The starting design was a 94-residue helical minibinder that laid its first two helices, and the loop between them, across the strands and neighboring loops of the small ribosomal subunit protein eS6 from Methanosphaerula palustris.

Target sequence: MVEFKIILSDTRTGHSYKMDVSGGAAGALIGKRVGTEIDAAPLGLNGYKILITGASDRNGTPSRRDLPGSGRRGLLLAGGVGFNPKEDGQRARKSIRGNEITADFVQINAKVATYGEKSLDELLAAPAAAAE

Starting binder sequence: SKKEEKLVDDSFDKFKALANLMAESENGFLVEAADDLYNLTLDLLAKGKLDNKGMREILKALRKVLKHASKKQRKIVMKYYRKVKRAQRKVMNQ

Folding the sequences together gives this model.
């Protein structure tokens, strides 16, 4: 079962909305990439586009927008000057995820890029119990 | 080297803390600032640029988060701020 918690910020109003999505709505997010704008109509936000700014998986591993793909990759701890060069056994110390959203993610951060005719308060009011 | 490893470990702990802060907050300005800090920190870590300049940028982003934080949230964010500031001082002394 694929479920995501979407943290949607609206800086025009200063509000952040929480959306628990599953089923078809969650499926519409699979394959989308962090750092891109997507049509939010499948999420119930007709007329809206949202920018996916970040994501994290079940283990809290962050997704990097500049890293293509859907898998985990080892973070090069101090791939520059501050740490030893790559060697056997060091590549797996910390992980990051590629920018492509998969079923392994649990939290998706987004912000409104294009506004629809209805306000988010109207579209999310009935299930707005999480705003308490 | 070992102190640098601790900063990296601390920064990864902060990704979880920032994600939780964003999930709990209804303040869109706070969430956007936290999201910007999250992505900045991740980018700098991935590029190996946690030098004095990189930490200065992180501190700047942390101040933006503090600008919008409640008293409770401020306590959490200030813990991270102080750790980064301490690490910056040690790098500058080397």
């Amino acid at each position: 079962m694929v479920e995501f918690k979407i943290i949607l910020s609206d800086t025009r109003t200063g509000h952040s909305y929480k959306m628990d999505v599953s089923g078809g709505a969650a499926g519409a997010l699979i394959g989308k990439r962090v750092g891109t704008e997507i049509d939010a109509a499948p999420l119930g936000l007709n007329g809206y586009k949202i920018l996916i700014t970040g994501a994290s998986d079940r283990n809290g591993t962050p997704s990097r927008r500049d890293l293509p793909g859907s898998g985990r990759r080892g973070l090069l701890l101090a791939g520059g000057v501050g740490f030893n060069p790559k060697e056997d056994g060091q590549r797996a110390r910390k992980s990051i995820r590629g920018n492509e959203i998969t079923a392994d993610f649990v939290q998706i951060n987004a912000k409104v890029a294009t506004y629809g005719e209805k306000s988010l308060d109207e579209l999310l009011a009935a299930p707005a119990a999480a705003a308490e | 080297s070992k102190k640098e490893e601790k900063l990296v470990d601390d920064s990864f702990d902060k990704f979880k803390a920032l994600a939780n802060l964003m999930a709990e907050s209804e303040n869109g300005f706070l969430v956007e600032a936290a999201d910007d800090l999250y992505n900045l920190t991740l980018d700098l870590l991935a590029k190996g640029k946690l030098d004095n300049k990189g930490m200065r940028e992180i501190l700047k982003a942390l101040r933006k988060v503090l600008k919008h934080a409640s008293k409770k949230q401020r306590k959490i964010v200030m813990k991270y701020y102080r750790k980064v500031k301490r690490a910056q001082r040690k790098v500058m002394n080397q």

The structures and all effects on binding described here came from a structure prediction model, not from laboratory measurements.

On the binder's first helix, F12 rested against target L75 and K94, F15 met target P62, and D9 formed a salt bridge with target K94. Around the turn, binder E26 and G28 made main-chain hydrogen bonds to target S16 and G14. The second helix ran back over the strands, with binder D35 and N39 hydrogen bonding to target T53 and binder D43 pairing with target R64.

Trial 1 made the binder substitutions A46->V and D51->G, and predicted binding was essentially unchanged. Valine leaned on target R64 just as alanine had, so its extra methyl groups found no new partner, and loop position 51 had no lasting contact in either form. The starting design remained the current lead.

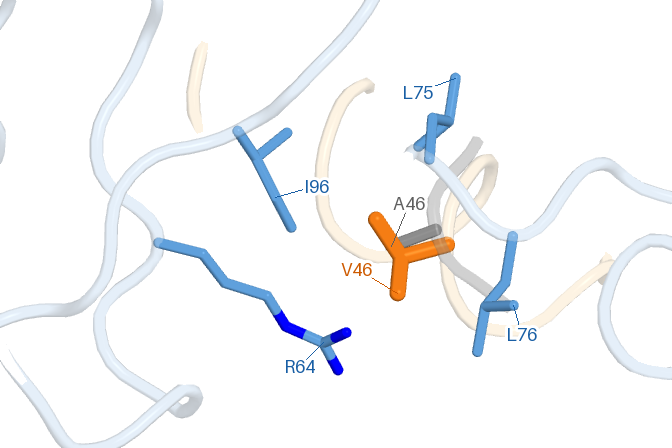
Binder A46->V beside target R64, L75, L76 and I96, with the old side chain in gray, the new one in orange and target residues in blue. Only one of the repeated predictions is pictured each time, with dashes for its possible hydrogen bonds; the discussion ignores those that don't recur across predictions.

Trial 2 combined E5->Q, K16->Q and N27->L, which was computed to be strongly unfavorable. Binder E5 had lain against target F83 and binder K16 against target G60, while binder N27 grazed target G14 and S16. The variant could not be placed reliably, leaving no new contacts to show which substitution mattered.

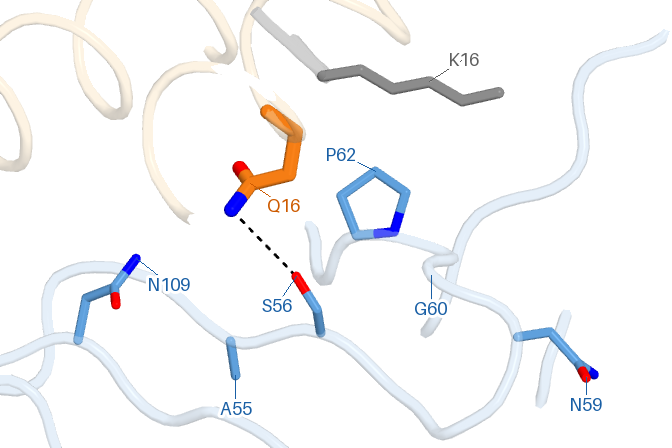
Binder K16->Q, with target residues including N59, G60 and P62.

In trial 3, E5->Y, F12->L and L45->R greatly reduced predicted binding. Again no dependable arrangement emerged. Leucine may have covered target L75 and K94 less well than the phenyl ring, and arginine put a charge where binder L45 had brushed target L75 and L76, but neither explanation was tested separately.

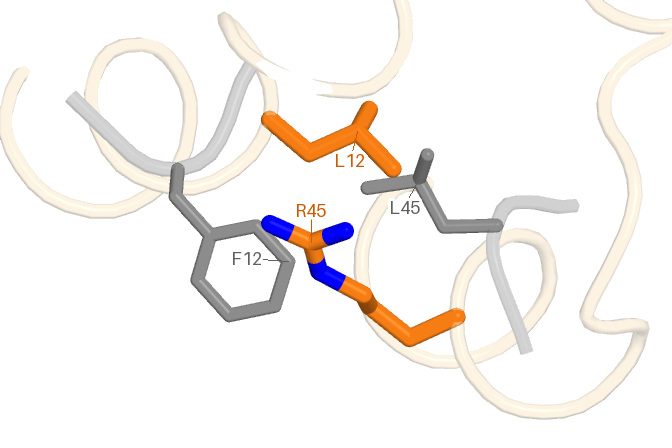
Binder F12->L and L45->R, with the old binder overlaid on the new pose and no target residue near enough to draw.

Trial 4 introduced F15->Y, A23->K and K47->W, and the set was expected to hurt. The tyrosine kept the contact with target P62, the tryptophan met target R64, and the lysine stretched along target K5, I7 and Q107. However, the binder shifted, separating its V8 from target L77 and its F12 from target L75. Those losses may have outweighed the local gains.

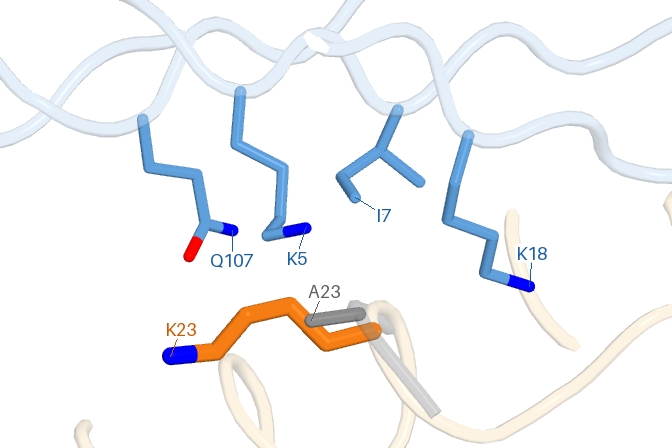
Binder A23->K among target K5, I7, K18 and Q107.

Trial 5 paired K49->E with D51->G, and predicted binding was reduced. Neither loop residue had held a steady contact, and the new glutamate only skimmed target G80. Since D51->G had been tolerated in trial 1, the charge reversal was the likelier cause, although the contacts did not explain it.

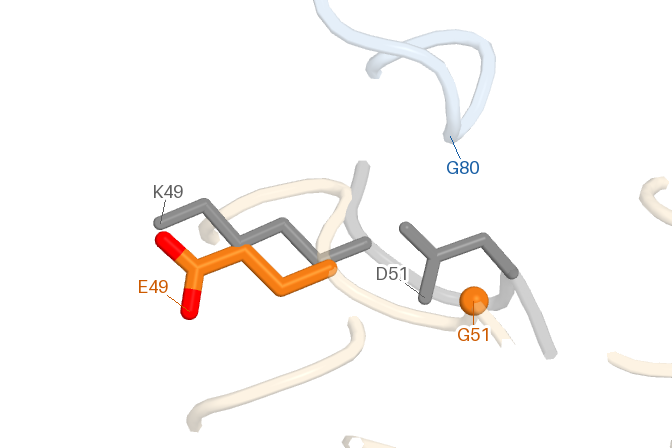
Binder K49->E and D51->G, with target G80.

In trial 6, E5->I, M22->Y and L42->V were together computed to be unfavorable. Binder L42 had spanned target P62 and R64, whereas the shorter valine reached only the arginine. The tyrosine made only glancing contact with target N109, where methionine had nestled, and the isoleucine lay by target G79. The binder also moved, pulling its F12 off target L75 and K94, which suggested poorer nonpolar packing along both helices.

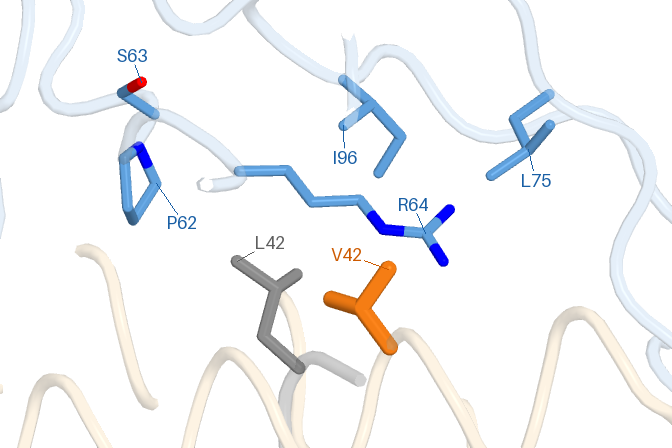
Binder L42->V near target P62, S63, R64, L75 and I96.

Trial 7 tried Y38->W with K47->G, and predicted binding was reduced. Like the tyrosine, the indole touched target P62, and it added contact with target I96 and a hydrogen bond to the target S63 backbone. Yet the pose changed, and binder V8, F12 and F15 lost target L77, L75 and P62, respectively. Either the larger ring or a helix loosened by glycine could have been responsible.

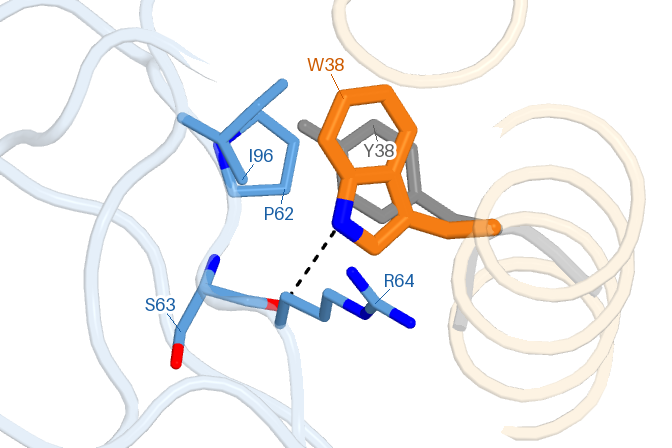
Binder Y38->W with target P62, S63, R64 and I96, the old binder overlaid on the new pose.

Trial 8, E4->W with F29->Y, left predicted binding about the same. Position 4 went from having no regular partner to lying along target L77 through G80, with a hydrogen bond to the target A78 backbone. The tyrosine retained target T11 and G14 and bonded to the threonine's backbone. Binder F12 lost target L75, perhaps offsetting these additions. The starting design was still the current lead.

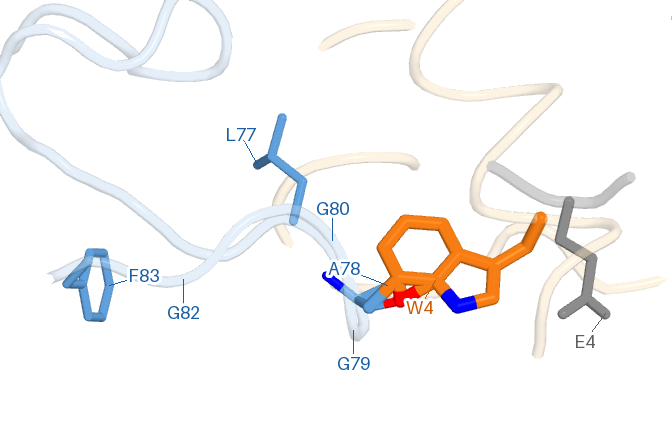
Binder E4->W along target L77, A78, G79, G80, G82 and F83.

Trial 9 brought in A19->M and F29->H, which were expected to help slightly. Methionine preserved alanine's backbone hydrogen bond to target Q107 and extended over target A55, S56, Q107 and N109, a surface that a flexible, unbranched side chain could plausibly follow well. Histidine kept target G14 but gave up target T11, and binder D35 gained a hydrogen bond to target N109. Neither substitution was isolated, and both passed into the current lead.

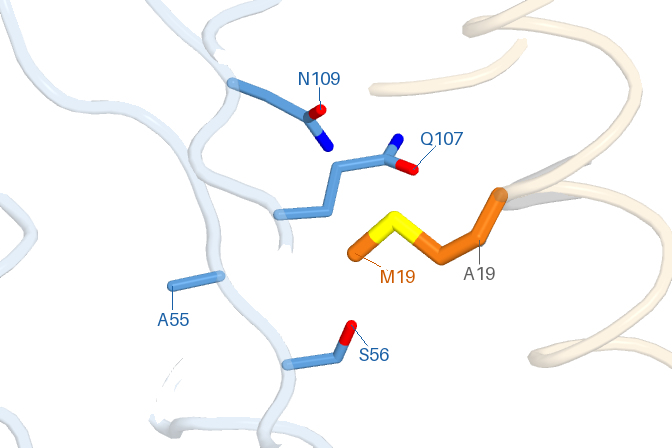
Binder A19->M beside target A55, S56, Q107 and N109.

Trial 10 added F15->M, N27->S and D35->N, and predicted binding was improved. Asparagine kept aspartate's hydrogen bonds to target T53 and N109, sat closely against the threonine and also bonded to its backbone. An amide can donate hydrogen bonds and costs less to bury than a carboxylate, which may explain the gain. The other changes could also have contributed, although methionine touched target P62 more lightly than phenylalanine had and serine stayed at the fringe. All three were carried forward.

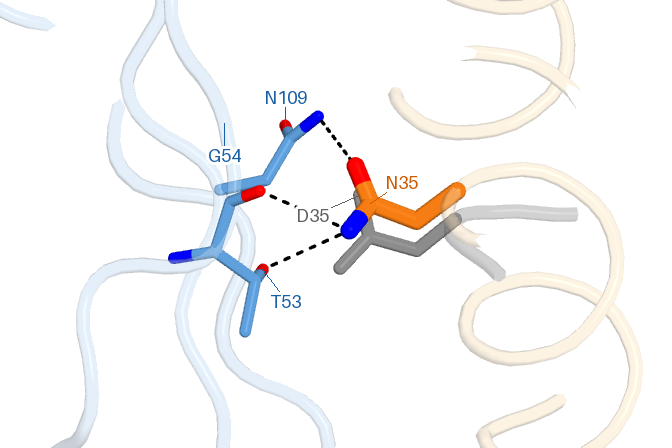
Binder D35->N facing target T53, G54 and N109.

In trial 11, F12->D, A23->Q and E24->L were computed to be highly unfavorable. Aspartate formed a salt bridge with target K94 but surrendered the ring's contacts with target P62 and L75. Glutamine hydrogen bonded to target Q107, and leucine scarcely reached target K18. The binder shifted, and its M19 lost both the hydrogen bond to target Q107 and contact with target N109. The new polar interactions apparently could not replace the lost packing.

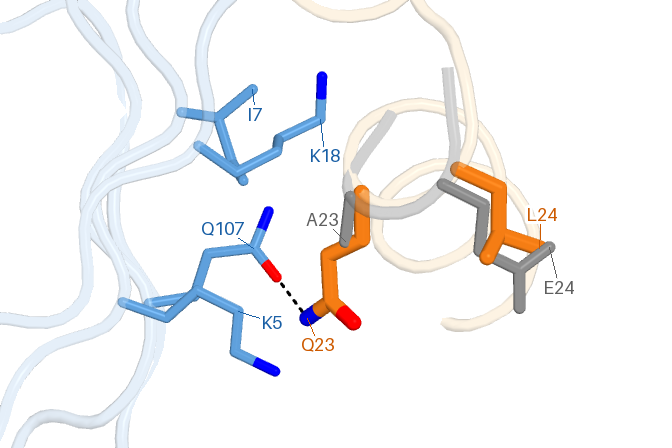
Binder A23->Q and E24->L with target K5, I7, K18 and Q107.

Trial 12 made H29->L and N35->H, and predicted binding was sharply reduced. Position 29 was marginal before and after. Histidine at 35 still bonded to target T53, but touched target N109 without a hydrogen bond. The main-chain link from binder E26 to target S16 also disappeared, as did contact between binder V31 and target I7, so the bulkier ring may have disturbed the fit across the strands.

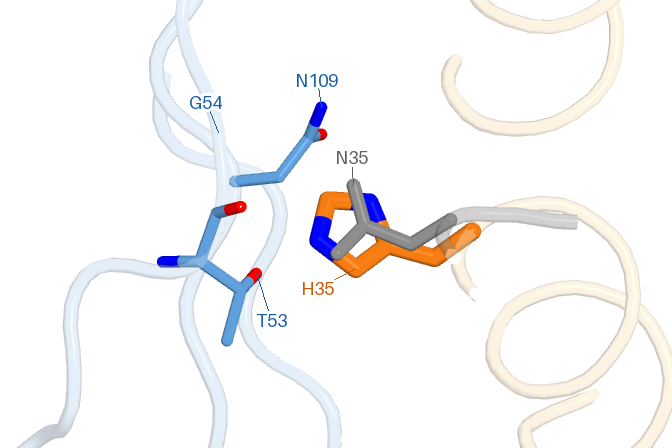
Binder N35->H next to target T53, G54 and N109.

Trial 13 combined Y38->W with K85->E, and the pair was computed to be favorable. Where tyrosine had engaged only target P62, tryptophan also covered target G54 and A55, small residues that leave room for a broad ring. Binder M15 settled against target P62 too. Position 85, on the fourth helix, had no persistent contact either way, though a longer-range charge effect remained possible. The indole had found partly different neighbors in trial 7, so its value probably depended on the accompanying substitutions. Both changes joined the current lead.

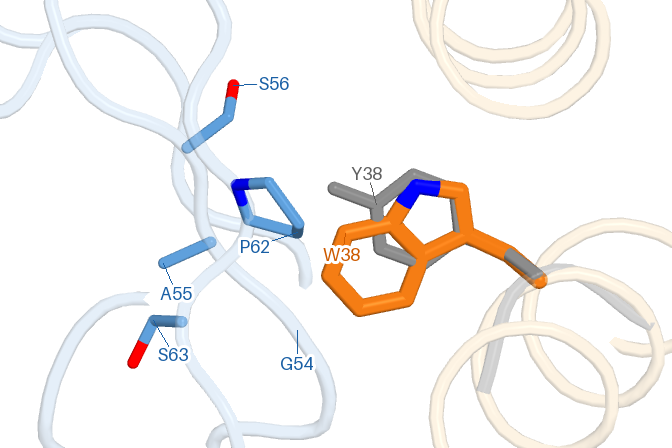
Binder Y38->W with target G54, A55, S56, P62 and S63.

Trial 14 tested M22->V and N35->L, which were expected to hurt severely. No trustworthy placement was found. Binder M22 had been only lightly engaged, whereas a leucine side chain at 35 could make none of asparagine's hydrogen bonds to target T53 and N109, making it the more plausible cause.

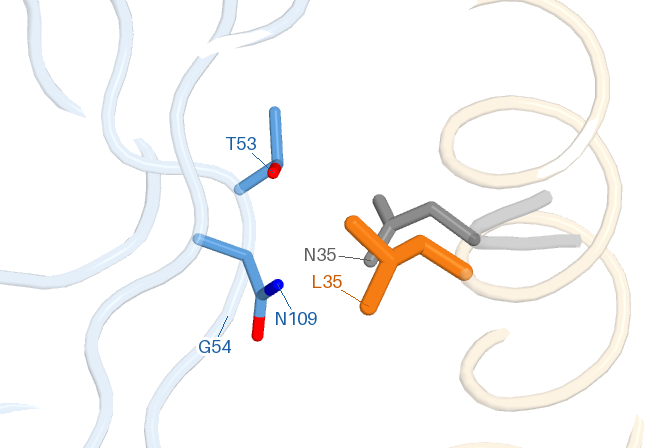
Binder N35->L with target T53, G54 and N109.

In trial 15, V31->Y and G48->Q greatly reduced predicted binding, and the binder's position became uncertain. Binder V31 had fitted among target I7, S9 and S16, where tyrosine may have been too large. Loop G48 had hardly touched target G80, but replacing a glycine could also have strained the binder's turn.

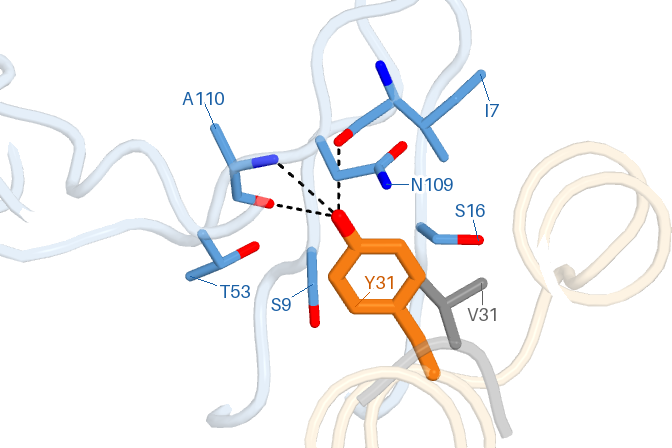
Binder V31->Y, with target residues including I7, S9 and S16.

The best design overall came from trial 13. It carried F15->M, A19->M, N27->S, F29->H, D35->N, Y38->W and K85->E, and its predicted binding was greatly improved over the start, with a confidently modelled interface.

Final binder sequence: SKKEEKLVDDSFDKMKALMNLMAESESGHLVEAANDLWNLTLDLLAKGKLDNKGMREILKALRKVLKHASKKQRKIVMKYYRKVERAQRKVMNQ

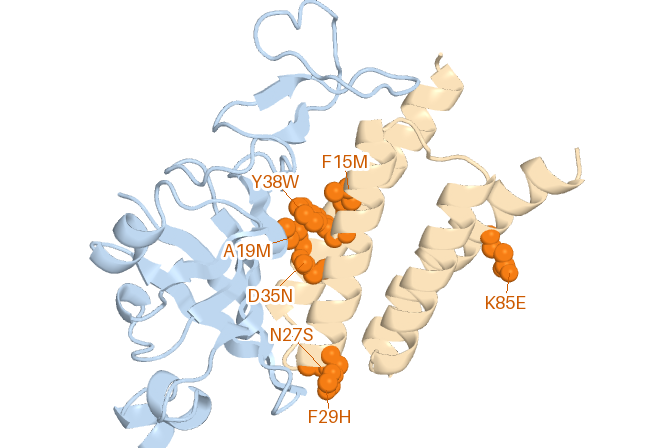
The whole final complex, with the target in pale blue, the binder in pale orange and side chains that differ from the start as orange spheres.

The predictions favored a polar center surrounded by fitted nonpolar side chains, though every preference was inferred from grouped substitutions. At binder position 35 they favored asparagine, bonding to target T53 and N109. Around it they favored a flexible methionine at 19 against target A55, Q107 and N109, a compact valine at 31 by target I7, and tryptophan at 38 when it could lie over target G54 and A55. Hydrophobic binder residues at 12, 15 and 42 enclosed target P62. The best design also kept the main-chain bonds from its E26 and G28 and the salt bridges from its D9 and D43 to target K94 and R64.

The predictions disfavored variants with leucine or histidine at binder position 35, a large ring at 31, or smaller residues at 12 or 42. They also disfavored new contacts that came with a displaced binder, however attractive those contacts looked locally.